# Substitutions in a minibinder against RspR

This site on the HTH-type transcriptional repressor RspR poses a mixed chemical problem. Its helical surface intersperses leucines, alanines and a valine with acids and arginines, beside a loop carrying a tryptophan. A binder has to cover the nonpolar parts while accommodating the charges between them.

Target sequence: MITLELLGKEWGESVRDWTFRTILYNLVNLVLPPGSAVSENDVAAALGTSRTPVREAFIRLAQDGLLVVYPQKGTYVSLVDEHRVEEGRYLRLCLEMHTMELACEIRTPEDLVALETNLRLQRLAVDEKKPSRFFCLDEDFHRLVFAACGKERIWEAIRKMSSHFDRVRMLSLHATDWEKIIAQHHFLLEVISTRNHWKAREAVSEHLTKVNYDLGKLRREYPSYFRTTQGR

Starting binder, 84 residues: MSVREEIIDLIEELVRYYVRGEISARNFFLLVYQMMRFGFDPEELLDAALAAAEAYAKRHPGSDTRDFYRELKEEIKKLRRRYR

The predicted pose of the binder on its target:
């Protein structure tokens, strides 16, 4: 019997969508770690749902490259593929650089209130040492920047392509000084607040590049989570 | 001060911003959603917001909090349908 973290349903969310979102959450938060075996029956039992929405979720997750189906051997959580991680990082870097420049120009005082409140919540999550809570609040910070620019649907598109990067980000939270991440978020807010568009691209680049510098370290610490570089 | 007490203080602060027109309803509810990550039932946070608005109106006779009450009640109704 496996144990999964159960999410609450959102407004208007079907069992199908809730099932997918909950399984994805458990993959990203490493409750279901890379390389582990998973079955539709065990997941359905853990979620308290029928197998149909779980089977549909497994199909989508396999299409997204987060699950691997081996004929006659079963389904496994995919190993970290550094190329897929870089795709997600690159997408965020490019879109966030331009969105940060725009935020410097058009943000309102209420946008600053929202961003500062989020950082106060991040501090609470860090003080409690709750990495999953901090991770979600980190996501909320960036969503608020996009929302300030009227580009929240673009943020949602980024989220759909970021799951491989997100697993690495979660893994690095267990090895990384969260104080540096919060300090970078405060610097981003300072750039927006002072309308310092000259520093906007540099601030985002520094924020997103530090994860890539840690990939070698993470592979050494968690070698069983990563694909081999020889293509096997 | 506990994390729950800090969140309630933040709700009170946000209600004052909203009643004074310094944040939109949209941003107010986005922030409430983030506070739910700390394990609150949505109704707990919205009830705290309602209580804060009532306290504000008592301390500031002549303030107009009717739109805020209406939007809070609508959001509570949406959340109750969600958690059946």
């Amino acid at each position: 019997m496996i144990t999964l973290e159960l999410l609450g349903k959102e407004w208007g969310e079907s069992v199908r969508d809730w099932t997918f979102r909950t399984i994805l959450y458990n993959l990203v938060n490493l409750v279901l770690p890379p390389g582990s075996a998973v079955s539709e029956n065990d997941v359905a039992a853990a979620l308290g749902t029928s197998r149909t929405p779980v089977r549909e979720a497994f199909i989508r997750l396999a299409q997204d490259g987060l699950l691997v189906v081996y004929p006659q051997k079963g389904t496994y959580v995919s190993l970290v593929d550094e190329h897929r991680v870089e795709e997600g990082r690159y997408l965020r870097l490019c879109l966030e650089m331009h969105t940060m420049e725009l935020a410097c120009e058009i943000r309102t005082p209420e946008d600053l209130v929202a961003l500062e409140t989020n950082l106060r919540l991040q501090r609470l999550a860090v003080d409690e040492k709750k990495p999953s809570r901090f991770f979600c609040l980190d996501e909320d910070f960036h969503r608020l920047v996009f929302a300030a620019c009227g580009k929240e649907r673009i943020w949602e598109a980024i989220r759909k392509m970021s799951s491989h990067f997100d697993r690495v980000r979660m893994l690095s939270l267990h090895a990384t000084d969260w104080e540096k991440i919060i300090a970078q978020h405060h610097f981003l807010l300072e750039v927006i607040s002072t309308r310092n568009h000259w520093k906007a691209r540099e601030a985002v680049s520094e924020h997103l590049t530090k994860v890539n510098y840690d990939l070698g370290k993470l592979r050494r610490e968690y070698p069983s989570y990563f694909r081999t570089t020889q293509g096997r | 001060m506990s994390v729950r007490e800090e969140i309630i203080d933040l709700i009170e602060e946000l209600v004052r911003y909203y009643v004074r027109g310094e944040i939109s309803a949209r941003n107010f509810f986005l922030l409430v959603y983030q506070m739910m990550r700390f394990g609150f039932d949505p109704e707990e946070l919205l009830d705290a917001a309602l209580a804060a608005a009532e306290a504000y109106a008592k301390r500031h006779p002549g303030s107009d909090t009717r739109d805020f009450y209406r939007e809070l009640k609508e959001e509570i109704k949406k959340l109750r349908r969600r958690y059946r």

All structures and effects on binding here are computed, not measured. Each trial modifies the parent sequence, meaning the best design so far, and is compared with it. Substituted positions always belong to the binder.

## Trial 1: E to Y at position 13, I to N at 23, R to K at 26, N to Y at 27

Following these substitutions, the binder is predicted to bind much less tightly. No reliable pose emerges, so only the old contacts offer clues. Binder E13 and R26 form salt bridges with target R120 and E152, and loop residue I23 lies against target E110 and V113. Disturbing these together may be too much, and the parent stays.

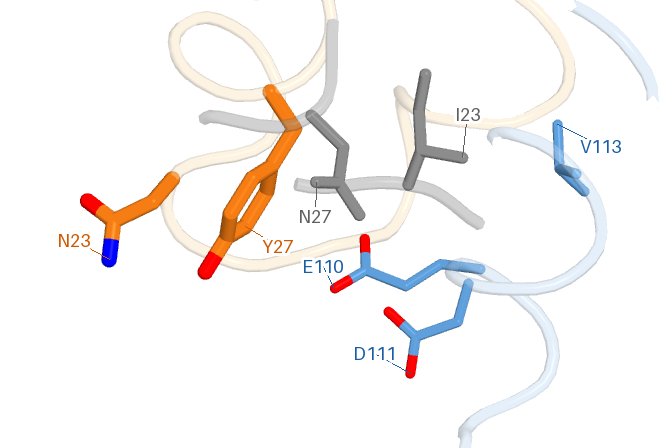
N to Y at position 27 and I to N at 23, overlaid on the parent's pose near target E110, D111 and V113, with old side chains gray, new ones orange and target residues blue. Throughout, dashed lines are the polar contacts of just the one model drawn; some don't hold up in repeat predictions, and the text doesn't count them.

## Trial 2: D to S at position 9, Y to H at 17, R to Y at 37, K to R at 78

The modelled hold on the target is essentially unchanged. On helix 2, binder Y37 trades arginine's salt bridge with target D140 for a hydrogen bond, keeping the contacts with R133, C136 and L137. Binder H17 still meets target V113, S9 makes no lasting contact, and positions 78 and 81 leave target W11. Nothing is carried forward.

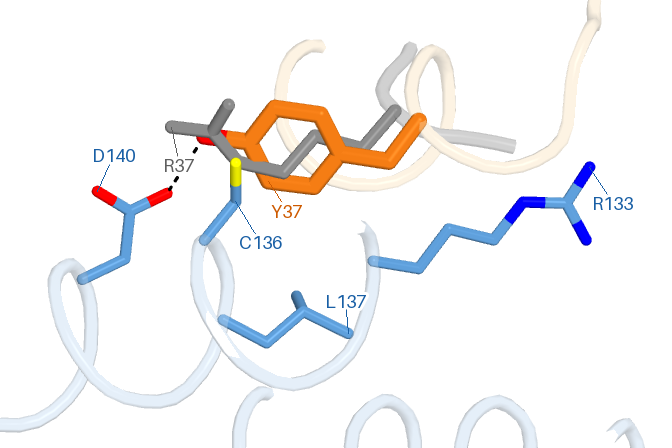
R to Y at position 37, with target R133, C136, L137 and D140.

## Trial 3: E to I at position 6, Y to R at 17, E to I at 22, Q to E at 34

The predicted association seems to deteriorate sharply. Binder Q34 hydrogen-bonds to target N118 and rests against D140, whereas E34 loses that bond and puts acid beside acid, a plausible source of repulsion. The pose moves and the bridges to target R120 and E152 break. New contacts from binder R17 to target E116 and I22 to P109 do not compensate, and the set is dropped.

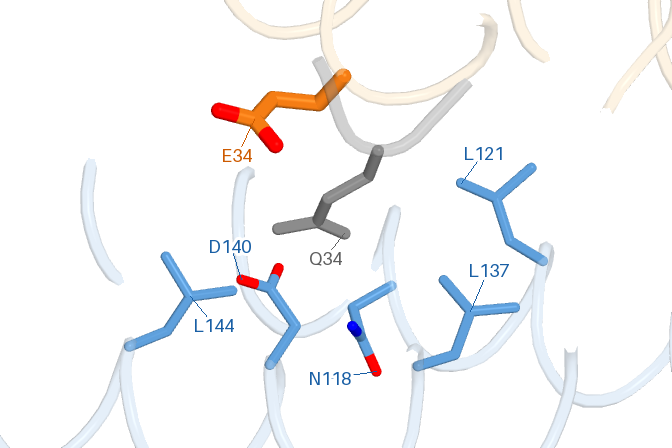
Q to E at position 34, with target N118, L121, L137, D140 and L144.

## Trial 4: L to F at position 10, E to R at 13, Y to W at 33, M to Y at 35

The expected consequence is greatly weakened binding, with no dependable pose. Binder L10 and M35 both sit against target L121, where aromatic rings may not fit, and R13 would face target R120 with the same charge. The parent stays.

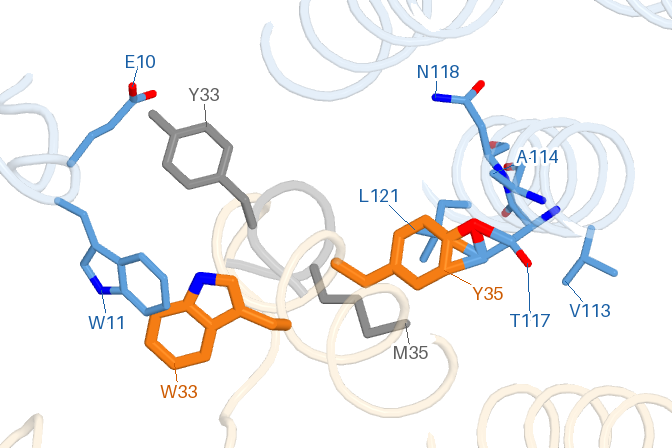
M to Y at position 35 and Y to W at 33, with target residues including E10, W11, T117 and L121.

## Trial 5: L to V at position 10, Y to R at 33

Following this pair, the binder is predicted to bind less tightly. The shorter V10 on helix 1 touches target R120 instead of L121, and binder R33 finds no stable partner. In the displaced pose, binder I7 and L31 lose target L124 and T117, while R37 pairs with target E10. Poorer nonpolar packing is a likely cause, and the pair is dropped.

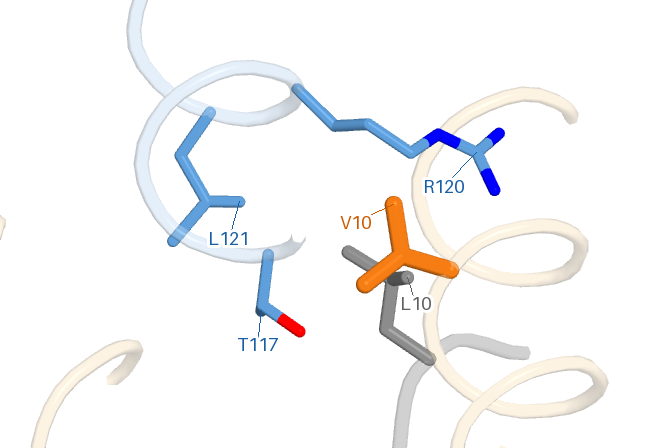
L to V at position 10, with target T117, R120 and L121.

## Trial 6: Y to R at position 33, R to Y at 37

With this pair, the computed hold tightens. Binder R33 bridges to target E10, despite lying near R143. Binder Y37 packs against target C136, L137 and D140 and hydrogen-bonds to D140 and, through the backbone, R133. Binder P42 and L46 gain target W11 as R81 loses it.

Neither substitution brought a gain in its earlier combination. They may cooperate, with removal of R37 leaving target E10 to R33. This variant becomes the parent.

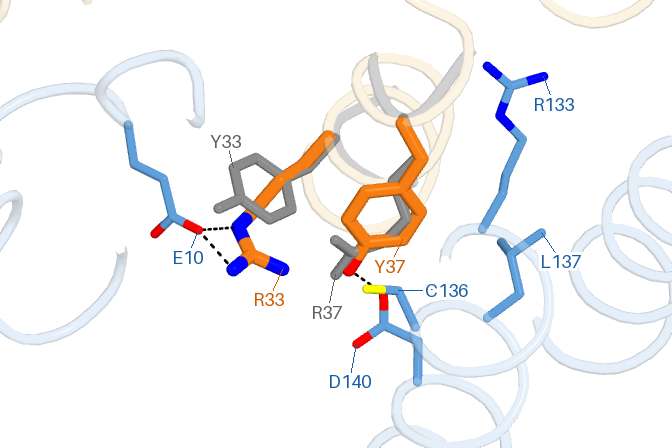
R to Y at position 37 and Y to R at 33, with target E10, R133, C136, L137 and D140.

## Trial 7: I to Y at position 23, Y to E at 37, F to Q at 38, Y to W at 83

The predicted association seems to deteriorate severely, and no trustworthy pose results. In the parent, binder F38 fills a patch formed by target L121, L124, A125, R133 and L137. Polar glutamine probably suits it poorly, and E37 would bring an acid toward target D140. The parent stays.

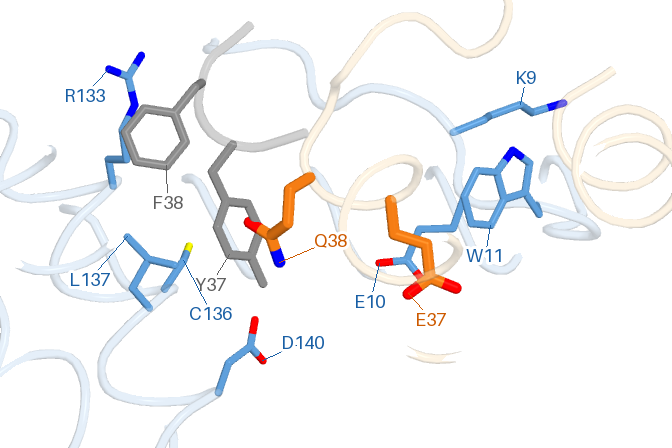
F to Q at position 38 and Y to E at 37, overlaid on the parent's pose near target E10, R133, C136, L137 and D140.

## Trial 8: Y to V at position 37, F to I at 38, L to M at 79, Y to F at 83

The computed consequence is much weaker binding. Binder V37 no longer reaches target D140, and I38 misses L124. Target W11 also loses binder positions 42, 46, 79 and 83. Smaller branched side chains appear to cover less than the rings, though the loss at W11 may matter too. The set is dropped.

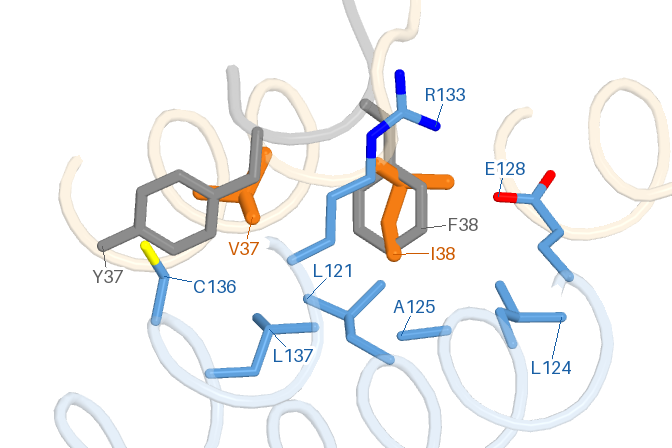
F to I at position 38 and Y to V at 37, with target L121, L124, A125, R133, C136 and L137.

## Trial 9: F to M at position 29, L to R at 30

Following these substitutions, the binder is expected to bind about as tightly as the parent. Both old side chains only graze the target. Binder M29 now packs against target W11 and R30 bridges to E152, but the contacts do not explain why this brings no gain. The parent stays.

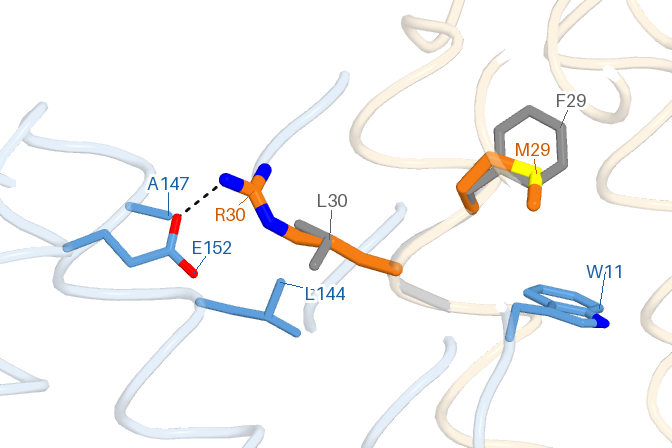
L to R at position 30 and F to M at 29, with target W11, L144, A147 and E152.

## Trial 10: R to F at position 26, L to M at 31

The predicted hold is about the same. In this parent, binder R26 merely brushes target A147, so F26 has little to lose. Binder M31 keeps target A114 and exchanges T117 for V113, suggesting that a flexible nonpolar chain can stand in for leucine. Neither is kept.

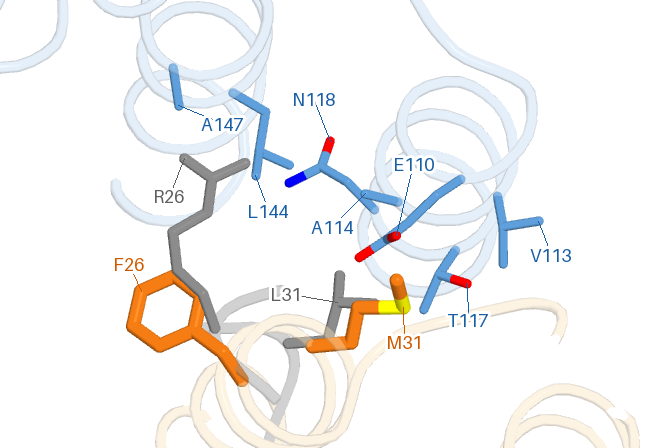
L to M at position 31 and R to F at 26, with target residues including V113, A114, T117 and A147.

## Trial 11: E to R at position 22, F to Y at 29, R to Q at 33, Y to F at 83

The modelled association seems to deteriorate. Neutral binder Q33 loses the bridge to target E10, and positions 29 and 83 leave target W11. Beside the new R22, binder I23 and S24 lose target E110. Both ends of the interface apparently loosen, and the set is dropped.

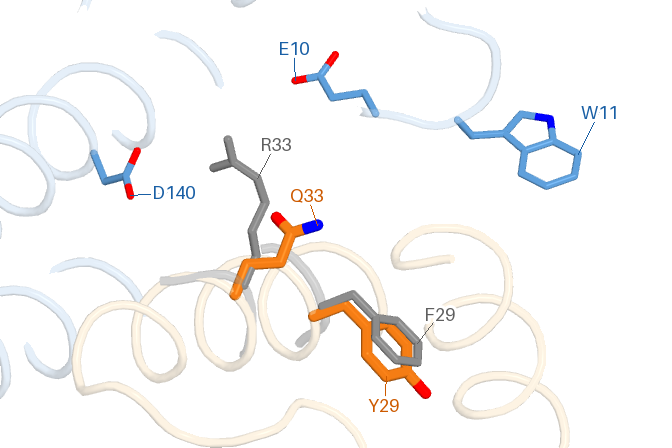
R to Q at position 33 and F to Y at 29, with target E10, W11 and D140.

## Trial 12: Y to L at position 17, L to K at 46

The predicted consequence is preserved binding. Binder L17 hardly reaches target V113, K46 leaves W11, and the bridge from R33 to target E10 disappears. New packing by binder V3, I7 and K78 may compensate, so that bridge does not look indispensable. The parent stays.

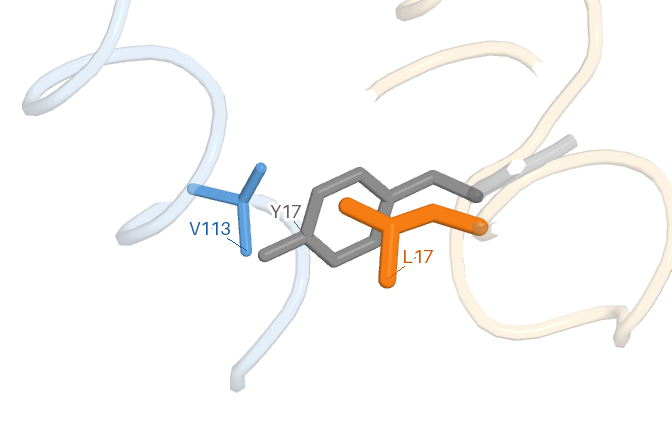
Y to L at position 17, with target V113.

## Trial 13: L to V at position 10, I to R at 23, R to L at 33, Y to R at 37

Following these substitutions, the binder is predicted to bind far less tightly. Binder V10 gives up target T117 and L121, and R23 loses V113. With L33 making no contact, binder R37 turns from the patch around target D140 to E10, near the like charge of R143. The pose moves, as in the earlier V10 trial, and the set is dropped.

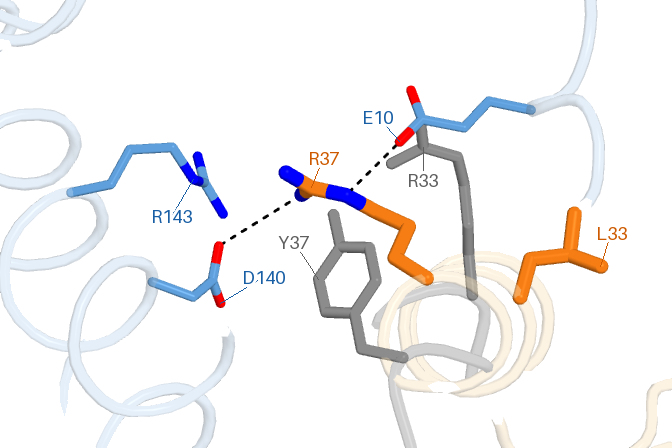
Y to R at position 37 and R to L at 33, with the parent overlaid on the new pose near target E10, D140 and R143.

## Trial 14: E to K at position 6, I to A at 23, Y to W at 37, L to F at 46

The computed hold loosens. Binder W37 meets target E10 instead of C136, L137 and D140, perhaps because it is too large for tyrosine's place. Binder A23 scarcely reaches target E110 and V113, while K6 and F46 retain target L124 and W11 respectively. The parent stays.

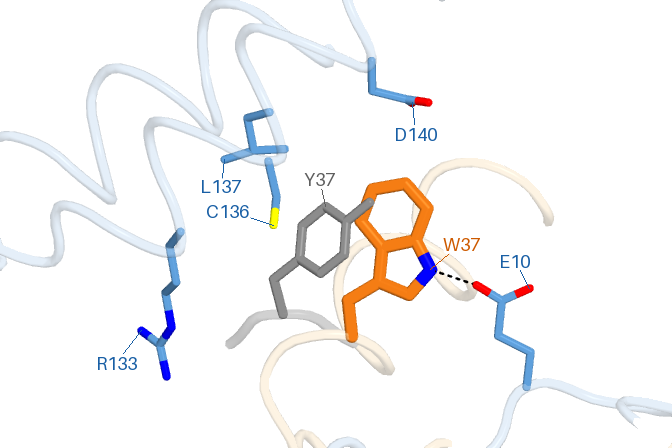
Y to W at position 37, with target E10, R133, C136, L137 and D140.

## Trial 15: E to R at position 6, E to D at 13, N to K at 27, D to E at 67

The predicted association seems to improve. Binder R6 keeps target L124 and adds a salt bridge to D127, while D13 preserves the bridge to R120. Binder K27 exchanges a hydrogen bond to target E110 for packing against E110 and A114, and E67 makes no lasting contact. Positive charge near target acids plausibly helps, though no substitution is tested alone. All four enter the parent.

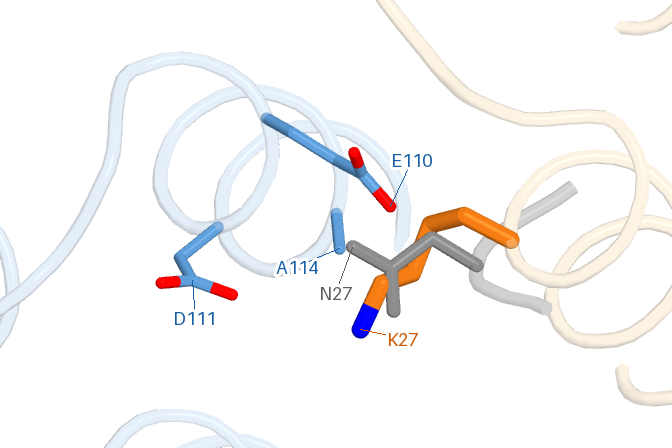
N to K at position 27, with target E110, D111 and A114.

## Trial 16: L to I at position 10, E to D at 22, L to F at 31, Q to L at 34

The expected consequence is greatly weakened binding. Binder L34 cannot hydrogen-bond to target N118, I10 loses L121, and F31 loses T117. The pose moves and binder R33 parts from target E10. The center of the interface seems sensitive to both shape and polarity, and the set is dropped.

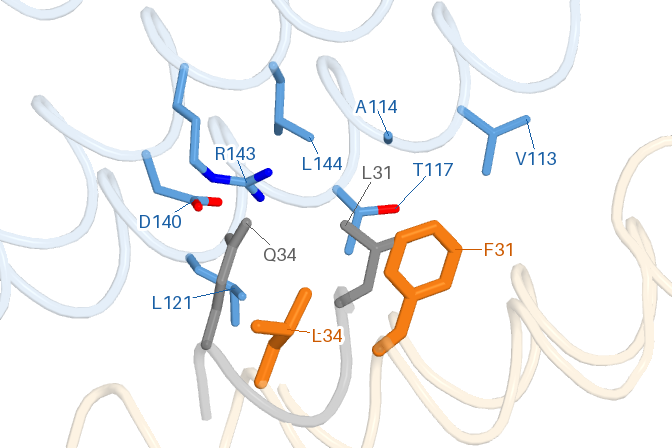
Q to L at position 34 and L to F at 31, with target residues including A114, T117, L121 and D140.

## What this target wants from a binder

The best design comes from trial 15 and includes the pair from trial 6. It has a confidently modelled interface and is predicted to bind better than the start.

Final sequence: MSVRERIIDLIEDLVRYYVRGEISARKFFLLVRQMMYFGFDPEELLDAALAAAEAYAKRHPGSDTREFYRELKEEIKKLRRRYR

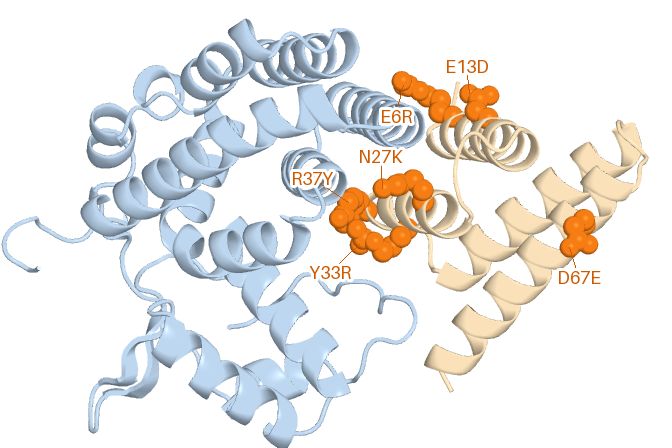
The whole final complex, with the target pale blue, the binder pale orange and side chains that differ from the start as orange spheres.

The predictions favor a nonpolar core of binder L10, L31, M35 and F38 over target A114, T117, L121 and L124, with I23 covering V113. Two polar contacts accompany it: binder Q34 bonds to target N118, and Y37 combines packing on C136 and L137 with a bond to D140.

Around that core, they favor complementary charges: an acid at binder position 13 for target R120, arginines at 6 and 33 for target D127 and E10, and lysine at 27 near target E110. Binder positions 17, 26, 29 and 30 look more tolerant.

The predictions disfavor combinations that put acids near target D140, reshape binder L10, replace Q34 or I23, shrink the rings at 37 and 38, or enlarge 37 to tryptophan. Because every trial combines substitutions, these preferences for individual positions remain inferences.